Editing a minibinder against a bacterial cupin type-2 domain-containing protein

The binder covers a patch of strands and loops on this cupin protein, including the end of its chain, where acidic side chains, hydrophobic side chains and exposed backbone lie close together. All structures and binding effects here are computed estimates, untested by experiment.

Target sequence: MKTPSIRRVVTGHDDQGKAIVKIDEVCTHFKEGRPNGQICNIWTTDTAPADNSSQDDKGQRPGKFTMIENGTVFRILDFHPGVEQRVHRTDSIDYIVVMSGEIDMELESGEEVHLKQGDVMVQRGTVHNWINRGTEPCVMAVILIHANPVQAGGKTLNAFG

Starting binder: SMQKLSPAQDKRRQRQMKQLAKAHQRVRDLLTAATPGKNSDKFGKAMNNVFAIQRMLKAGSKNYKKINSLFKELYRLIEIIAAS

Predicted complex (target, then binder):
Amino acid sequence: MKTPSIRRVVTGHDDQGKAIVKIDEVCTHFKEGRPNGQICNIWTTDTAPADNSSQDDKGQRPGKFTMIENGTVFRILDFHPGVEQRVHRTDSIDYIVVMSGEIDMELESGEEVHLKQGDVMVQRGTVHNWINRGTEPCVMAVILIHANPVQAGGKTLNAFG
Amino acid sequence: SMQKLSPAQDKRRQRQMKQLAKAHQRVRDLLTAATPGKNSDKFGKAMNNVFAIQRMLKAGSKNYKKINSLFKELYRLIEIIAAS
Repeated sequence: MKTPSIRRVVTGHDDQGKAIVKIDEVCTHFKEGRPNGQICNIWTTDTAPADNSSQDDKGQRPGKFTMIENGTVFRILDFHPGVEQRVHRTDSIDYIVVMSGEIDMELESGEEVHLKQGDVMVQRGTVHNWINRGTEPCVMAVILIHANPVQAGGKTLNAFG
Repeated sequence: SMQKLSPAQDKRRQRQMKQLAKAHQRVRDLLTAATPGKNSDKFGKAMNNVFAIQRMLKAGSKNYKKINSLFKELYRLIEIIAAS
């Protein structure tokens, strides 16, 4: 599976407190999240408020996760045609920008939204699925921010998938 | 020439679609009421089948063999979830 060319630029501070560019690279740490779908983390935080004093590359955070409790995940999704379905709910609010290509977002009612390059959306803890019915990859920037479980219809809507 | 369903064929098809929609709704209600717990991955796989069936029903699919196959797998997953 080919990877998109994604440059990440991360600022920071030197040991004297001067503002610098800490990371400027084309990302090489794409991981297969599912068949025909790969993920690259740009940055993560695991406290609220965020810790900007650490010298760690938080984009290279190890392990398998979609959201981080009391934190954020900024990642690139690269969903190729035929990406395996993954119906799920996360305890997060997700800000999403389609960077290239096209994709369909599907809700449990069967309602779909077709998204193309330049479109933005917000996933508010809704059960959903992604479908790439095209012939080209869809690249999305996604920021997942830890959120309380959704309360609706007189019940707590639990995360799964 | 244009071929139309007979009144009897149309009525039979409407009954089939109604029965499938009721079965789909019942399974969705069961899953919505359940707590995933340690079965989060199997719950996701069951919901994959729920969405696939929904797509076929919404499209008016006549592939009843495939719809029934999806229901068989869905019920198998529910049994595993219920047994744990």

The helical binder has 84 residues, so every residue numbered 85 or above belongs to the target. Each round edits the parent, the best design so far, and edits carry forward only when the variant becomes the new parent.

1. Is binding lower or higher after G44Y? Far lower, by prediction. In the binder's second helix, G44 just grazes the target's V87, F160 and G161. With tyrosine there, the binder cannot be placed reliably, which suggests that the helix lies too close to the target to admit a ring.

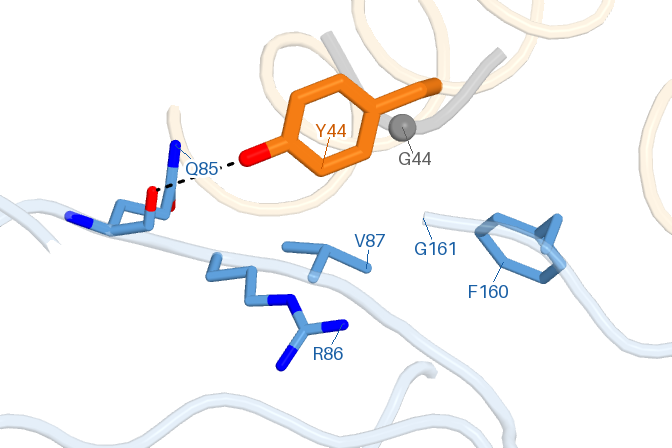
G44Y near Q85, V87, F160 and G161, with the old side chain gray, the new one orange and target residues blue. Dashes in these pictures mark polar contacts in a single prediction; the description keeps to bonds found in a majority of the models.

2. Which direction does binding move with Q54R? Upward in the model, and this variant becomes the parent. Q54, in the second helix, only brushes the target. Arginine forms a salt bridge with E106, hydrogen-bonds to the backbone of L107 and E108, and rests against S109 and G110. Its reach and charge apparently outweigh the loss of the F51 contact with H128 and the K58 bond to G110.

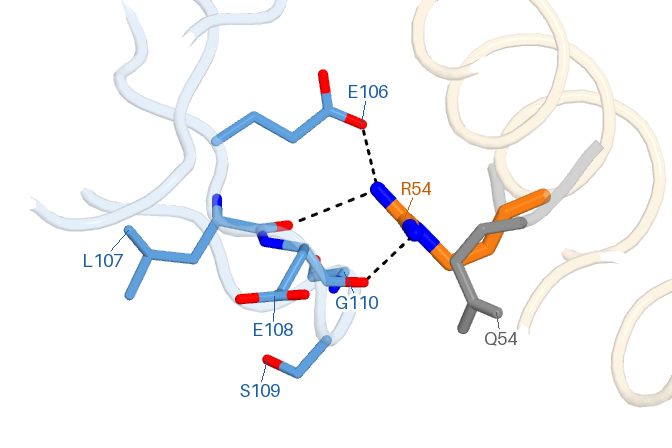
Q54R beside target residues E106 through G110.

3. Suppose R54L were introduced. What would happen to binding? It is predicted to weaken sharply. Leucine can supply neither arginine's salt bridge nor its hydrogen bonds, and no dependable complex emerges. This acidic stretch seems a poor partner for a nonpolar side chain at 54.

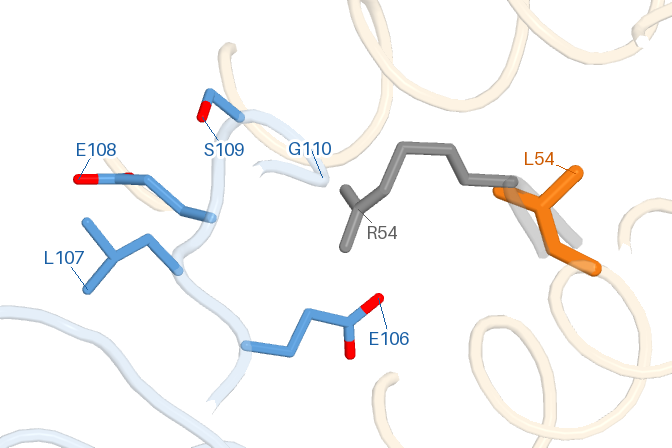
R54L beside target residues E106 through G110.

4. Does G44I push affinity up or down? Far down, as modelled. Glycine's light contacts with V87, F160 and G161 give way to an uncertain binding arrangement. A branched side chain fares like the aromatic one, again pointing to a lack of room.

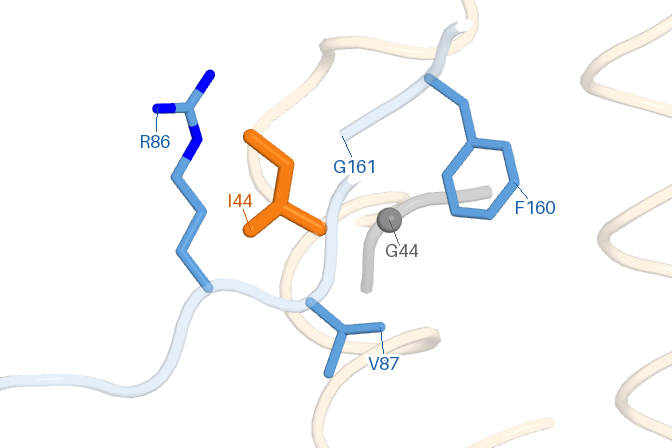
G44I near the target's R86, V87, F160 and G161.

5. How would S40T, M47Y, F51R and A52H change the interaction? They are expected to weaken it. R51 bonds to Q85 and E106 but gives up phenylalanine's packing against L107, E108, V127 and N129, while the binder's P36 leaves N158 and F160. T40 gains F160, Y47 gains V127, and H52 makes no lasting contact. Losing the ring at 51 is a plausible cost, though no edit is isolated.

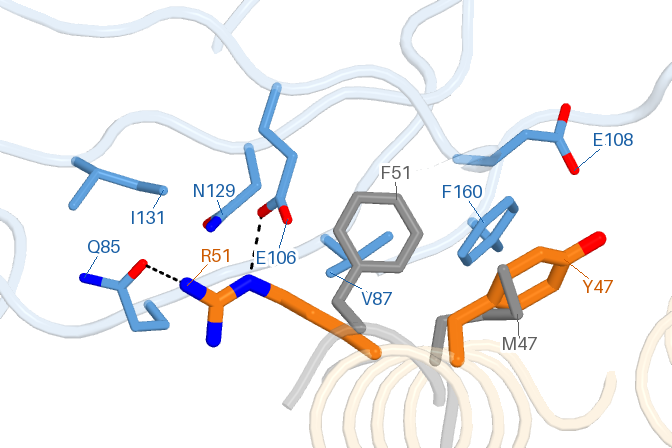
F51R and M47Y with the target's Q85, V87, E106 and F160.

6. Is binding lower or higher after R28V and R55H? Higher, by prediction, and both edits join the parent. In the first helix, V28 drops arginine's bond to the E108 backbone, while H24 now bonds to E108 and L31 makes a backbone hydrogen bond with N158. In the second helix, H55 trades the E106 salt bridge for a hydrogen bond and releases Q85 and I131. The gain may come from how the two helices settle together.

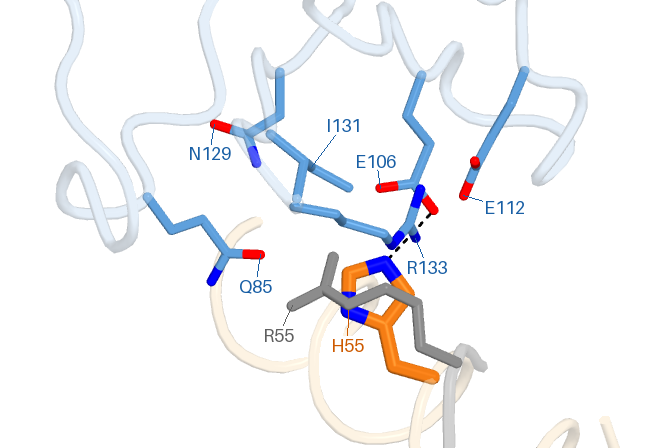
R55H near the target's Q85, E106 and I131.

7. Which direction does binding move with H55R? Steeply downward, in the model. Arginine recovers its links to Q85, E106 and I131, but H24 lets go of E108 and L31 loses its bond to N158. In this parent, richer contacts at 55 appear to come at the first helix's expense.

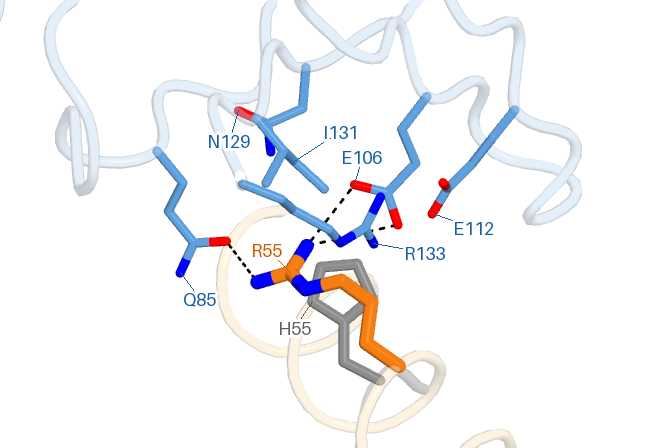
H55R near the target's Q85, E106 and I131.

8. Suppose F43S were introduced. What would happen? Predicted binding weakens. Serine still touches F160 from the second helix, but L31 stops packing against N158. A small polar side chain probably covers the target's aromatic ring less well than phenylalanine does.

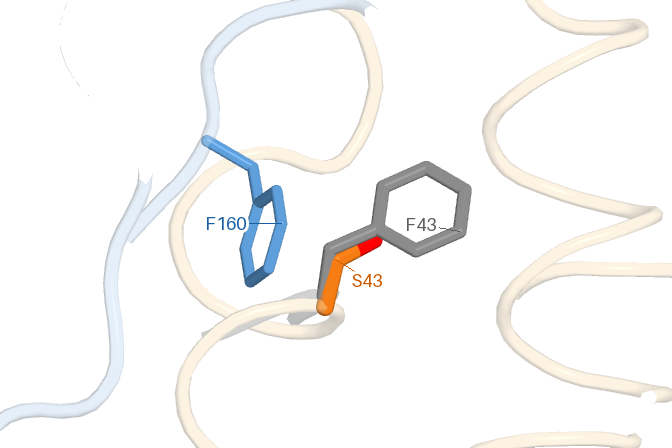
F43S beside the target's F160.

9. Do A34S and A52I push affinity up or down? Neither direction, the prediction suggests, so the parent stays. Loop position 34 bonds to N158 through backbone, which serine preserves, and position 52 only skims Q85 with either side chain. Elsewhere, N48 gains a bond to Q85 and H55 loses its packing against E106.

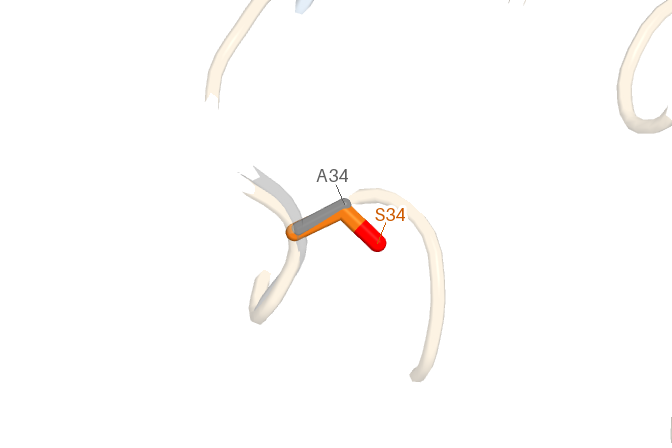
A34S, with no target residue close enough to be drawn.

10. How would Q25N, P36A, F51H and R54K change the interaction? They are expected to weaken it greatly. K54 keeps a bond to the E108 backbone but loses the E106 salt bridge and the L107 bond, so charge alone does not reproduce arginine's contacts here. H51 bonds to E106 while leaving L107 and N129, A36 hardly reaches N158, and position 25 stays off the target. The losses at 51 and 54 are likely contributors.

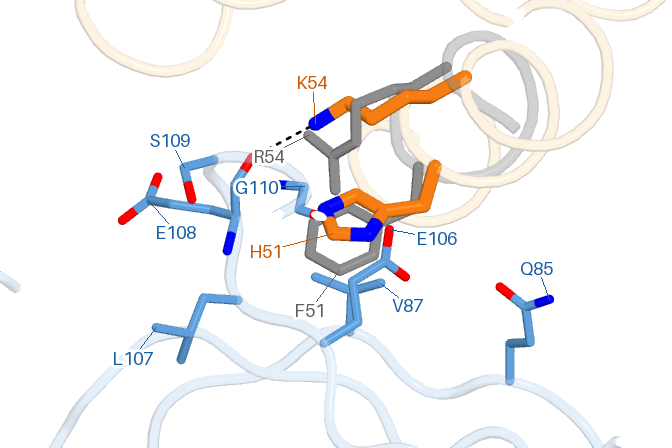
F51H and R54K with the target's V87 and E106 through G110.

11. Is binding lower or higher after M2I, S40N, G44S and M47Y? Much lower, as computed. Yet N40 adds packing against F160, S44 bonds to the V87 backbone, and Y47 reaches E108 and V127. I2 stays clear of the target, and P36 loses N158. These contacts do not explain so large a fall, though crowding at 44 would fit the earlier rounds.

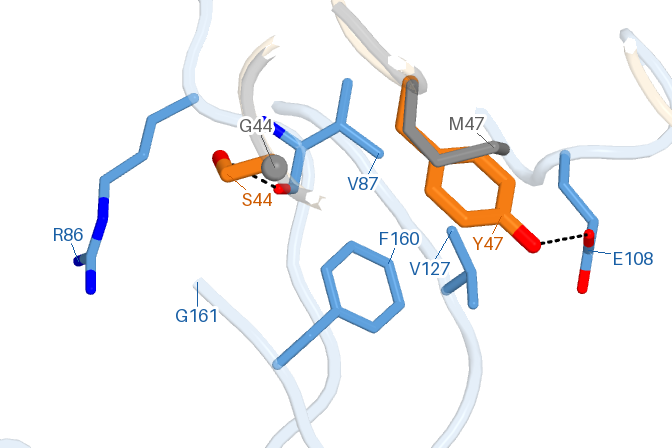
M47Y and G44S among the target's V87, E108, V127 and F160.

12. Which direction does binding move with H24D, P36E, N48P and F51Q? Far downward, by prediction, with no trustworthy bound structure. In the parent, H24 bonds to E108, P36 touches N158, N48 bonds to Q85 and V87, and F51 lies across the strands. Aspartate could repel E108, proline could distort the second helix, and glutamine lacks the ring, but their effects cannot be separated.

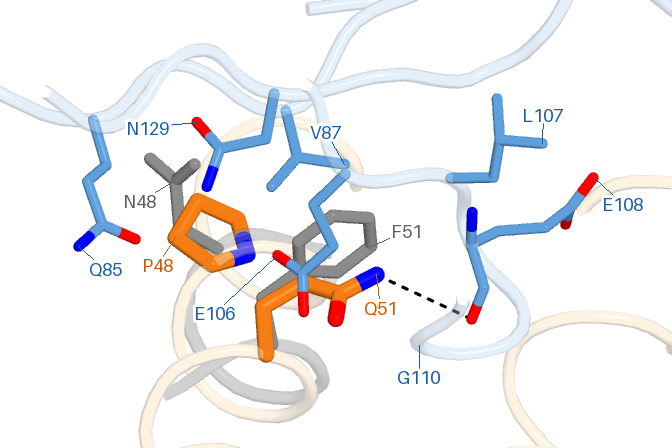
F51Q and N48P near the target's Q85, V87, E106 and N129.

13. Suppose V28I, G44R, N48H and K58P were introduced. What would happen? Modelled binding drops steeply, and the binder finds no convincing position. Of the replaced residues, only N48 is firmly engaged, with Q85 and V87. Arginine at the apparently cramped position 44 is a likely cause, though replacing N48 or putting proline in the helix may also matter.

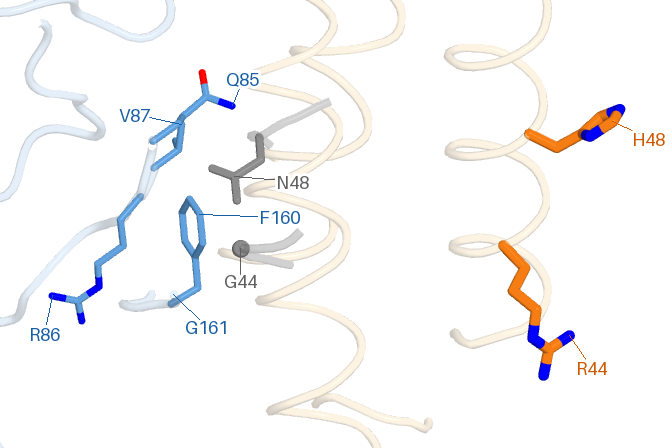
N48H and G44R, laid onto the parent's pose, near the target's Q85, V87, F160 and G161.

14. Do L31I, P36L, F43L and R54M push affinity up or down? Far down, in the model. M54 loses the salt bridge and backbone bonds along E106 to E108, and I31 loses N158. L36 and L43 keep their partners, but M47 slips off F160. The result echoes the nonpolar R54L, although other edits may share the blame.

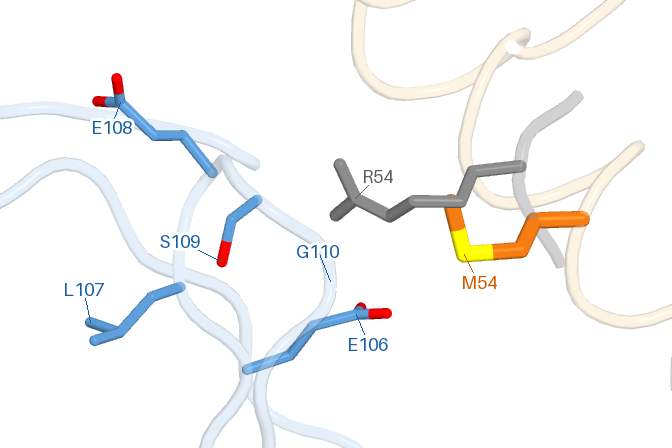
R54M beside target residues E106 through G110.

15. How would H24R, F43E, N48D and K58S change the interaction? They are predicted to weaken it severely. R24 forms a salt bridge with E108, D48 keeps asparagine's contacts, and S58 leaves G110. E43 still meets F160, while L31 and A34 each lose a contact with N158. Placing a charge against F160 and adding acids near an acidic surface may both be costly.

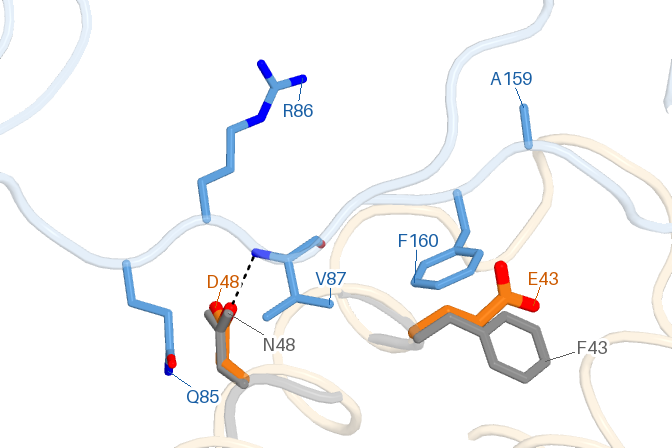
N48D and F43E with the target's Q85, V87 and F160.

16. Is binding lower or higher after V28P and K58R? Lower, as computed. R58 gains a bond to the G110 backbone and D29 pairs with K155, but L31 and A34 lose their backbone bonds with N158. Proline may disturb the first helix and the loop after it.

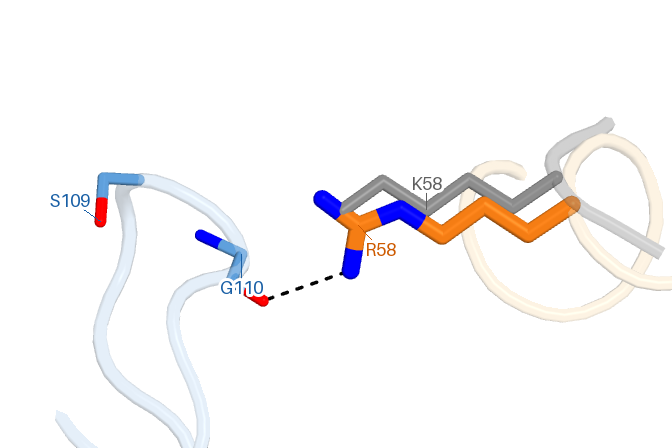
K58R beside the target's S109 and G110.

17. Which direction does binding move with H24A, V28A, F43T and F51W? Sharply downward, by prediction. W51 adds V127 and H128 to phenylalanine's contacts, and T43 still touches F160. However, A24 loses E108, A28 falls out of reach, and L31 leaves N158 and F160. The larger ring seemingly cannot offset a loosened first helix.

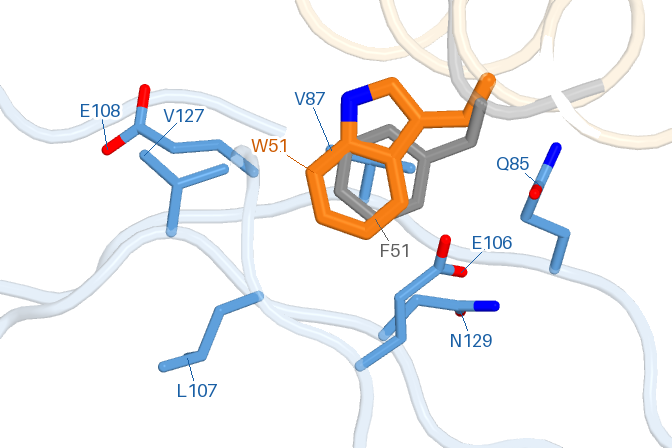
F51W among the target's V87, E106, E108, V127 and N129.

18. Suppose D29E, L31N, H55R and I81L were introduced. What would happen? Predicted binding improves, and all four edits are kept. R55 regains Q85, I131 and the E106 salt bridge. Unlike in round 7, H24 holds E108 and position 31 keeps its backbone bond with N158, although N31 sheds leucine's packing. E29 and the third helix's L81 have no stable target contact. The accompanying edits may let both helices engage at once, but none can be credited alone.

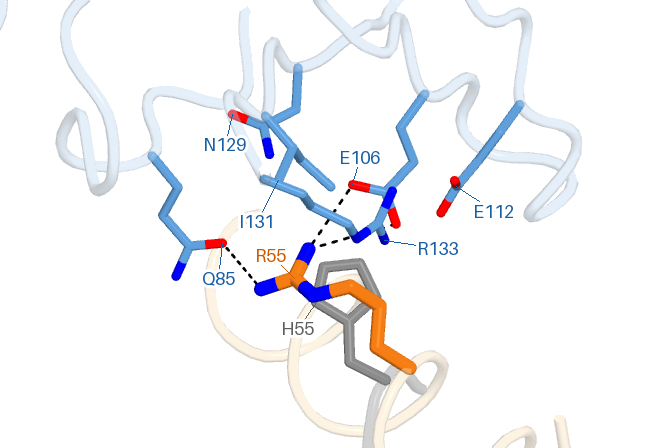
H55R with the target's Q85, E106, N129 and I131.

The design from round 18 is the best overall, with a confidently modelled interface and predicted binding far above the starting design's. It carries R28V, D29E, L31N, Q54R and I81L, with position 55 back at its original arginine.

Final binder: SMQKLSPAQDKRRQRQMKQLAKAHQRVVELNTAATPGKNSDKFGKAMNNVFAIRRMLKAGSKNYKKINSLFKELYRLIEILAAS

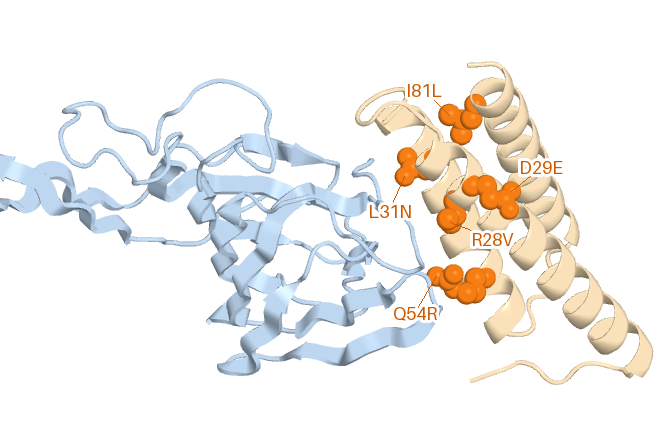
The final complex, with the target pale blue, the binder pale orange and side chains that differ from the start as orange spheres.

What does this target want from a binder? The predictions favor an interface carried by the second helix. Arginine at 54 pairs with the target's E106 and the neighbouring backbone, phenylalanine at 51 spreads across V87 and the strands, and hydrophobic F43 and M47 cover F160. Glycine at 44 appears to allow a close approach, while the small polar S40 and N48 bond to target backbone. Position 55 engages E106 as either histidine or arginine, with the preference depending on the rest of the binder.

The predictions also favor keeping H24 on E108 and the backbone at 31 and 34 on N158. They disfavor bulk at 44, a nonpolar residue at 54 and serine at 43. Less certainly, because those edits come in groups, they disfavor polar replacements at 51, new acids at the interface and proline within the helices.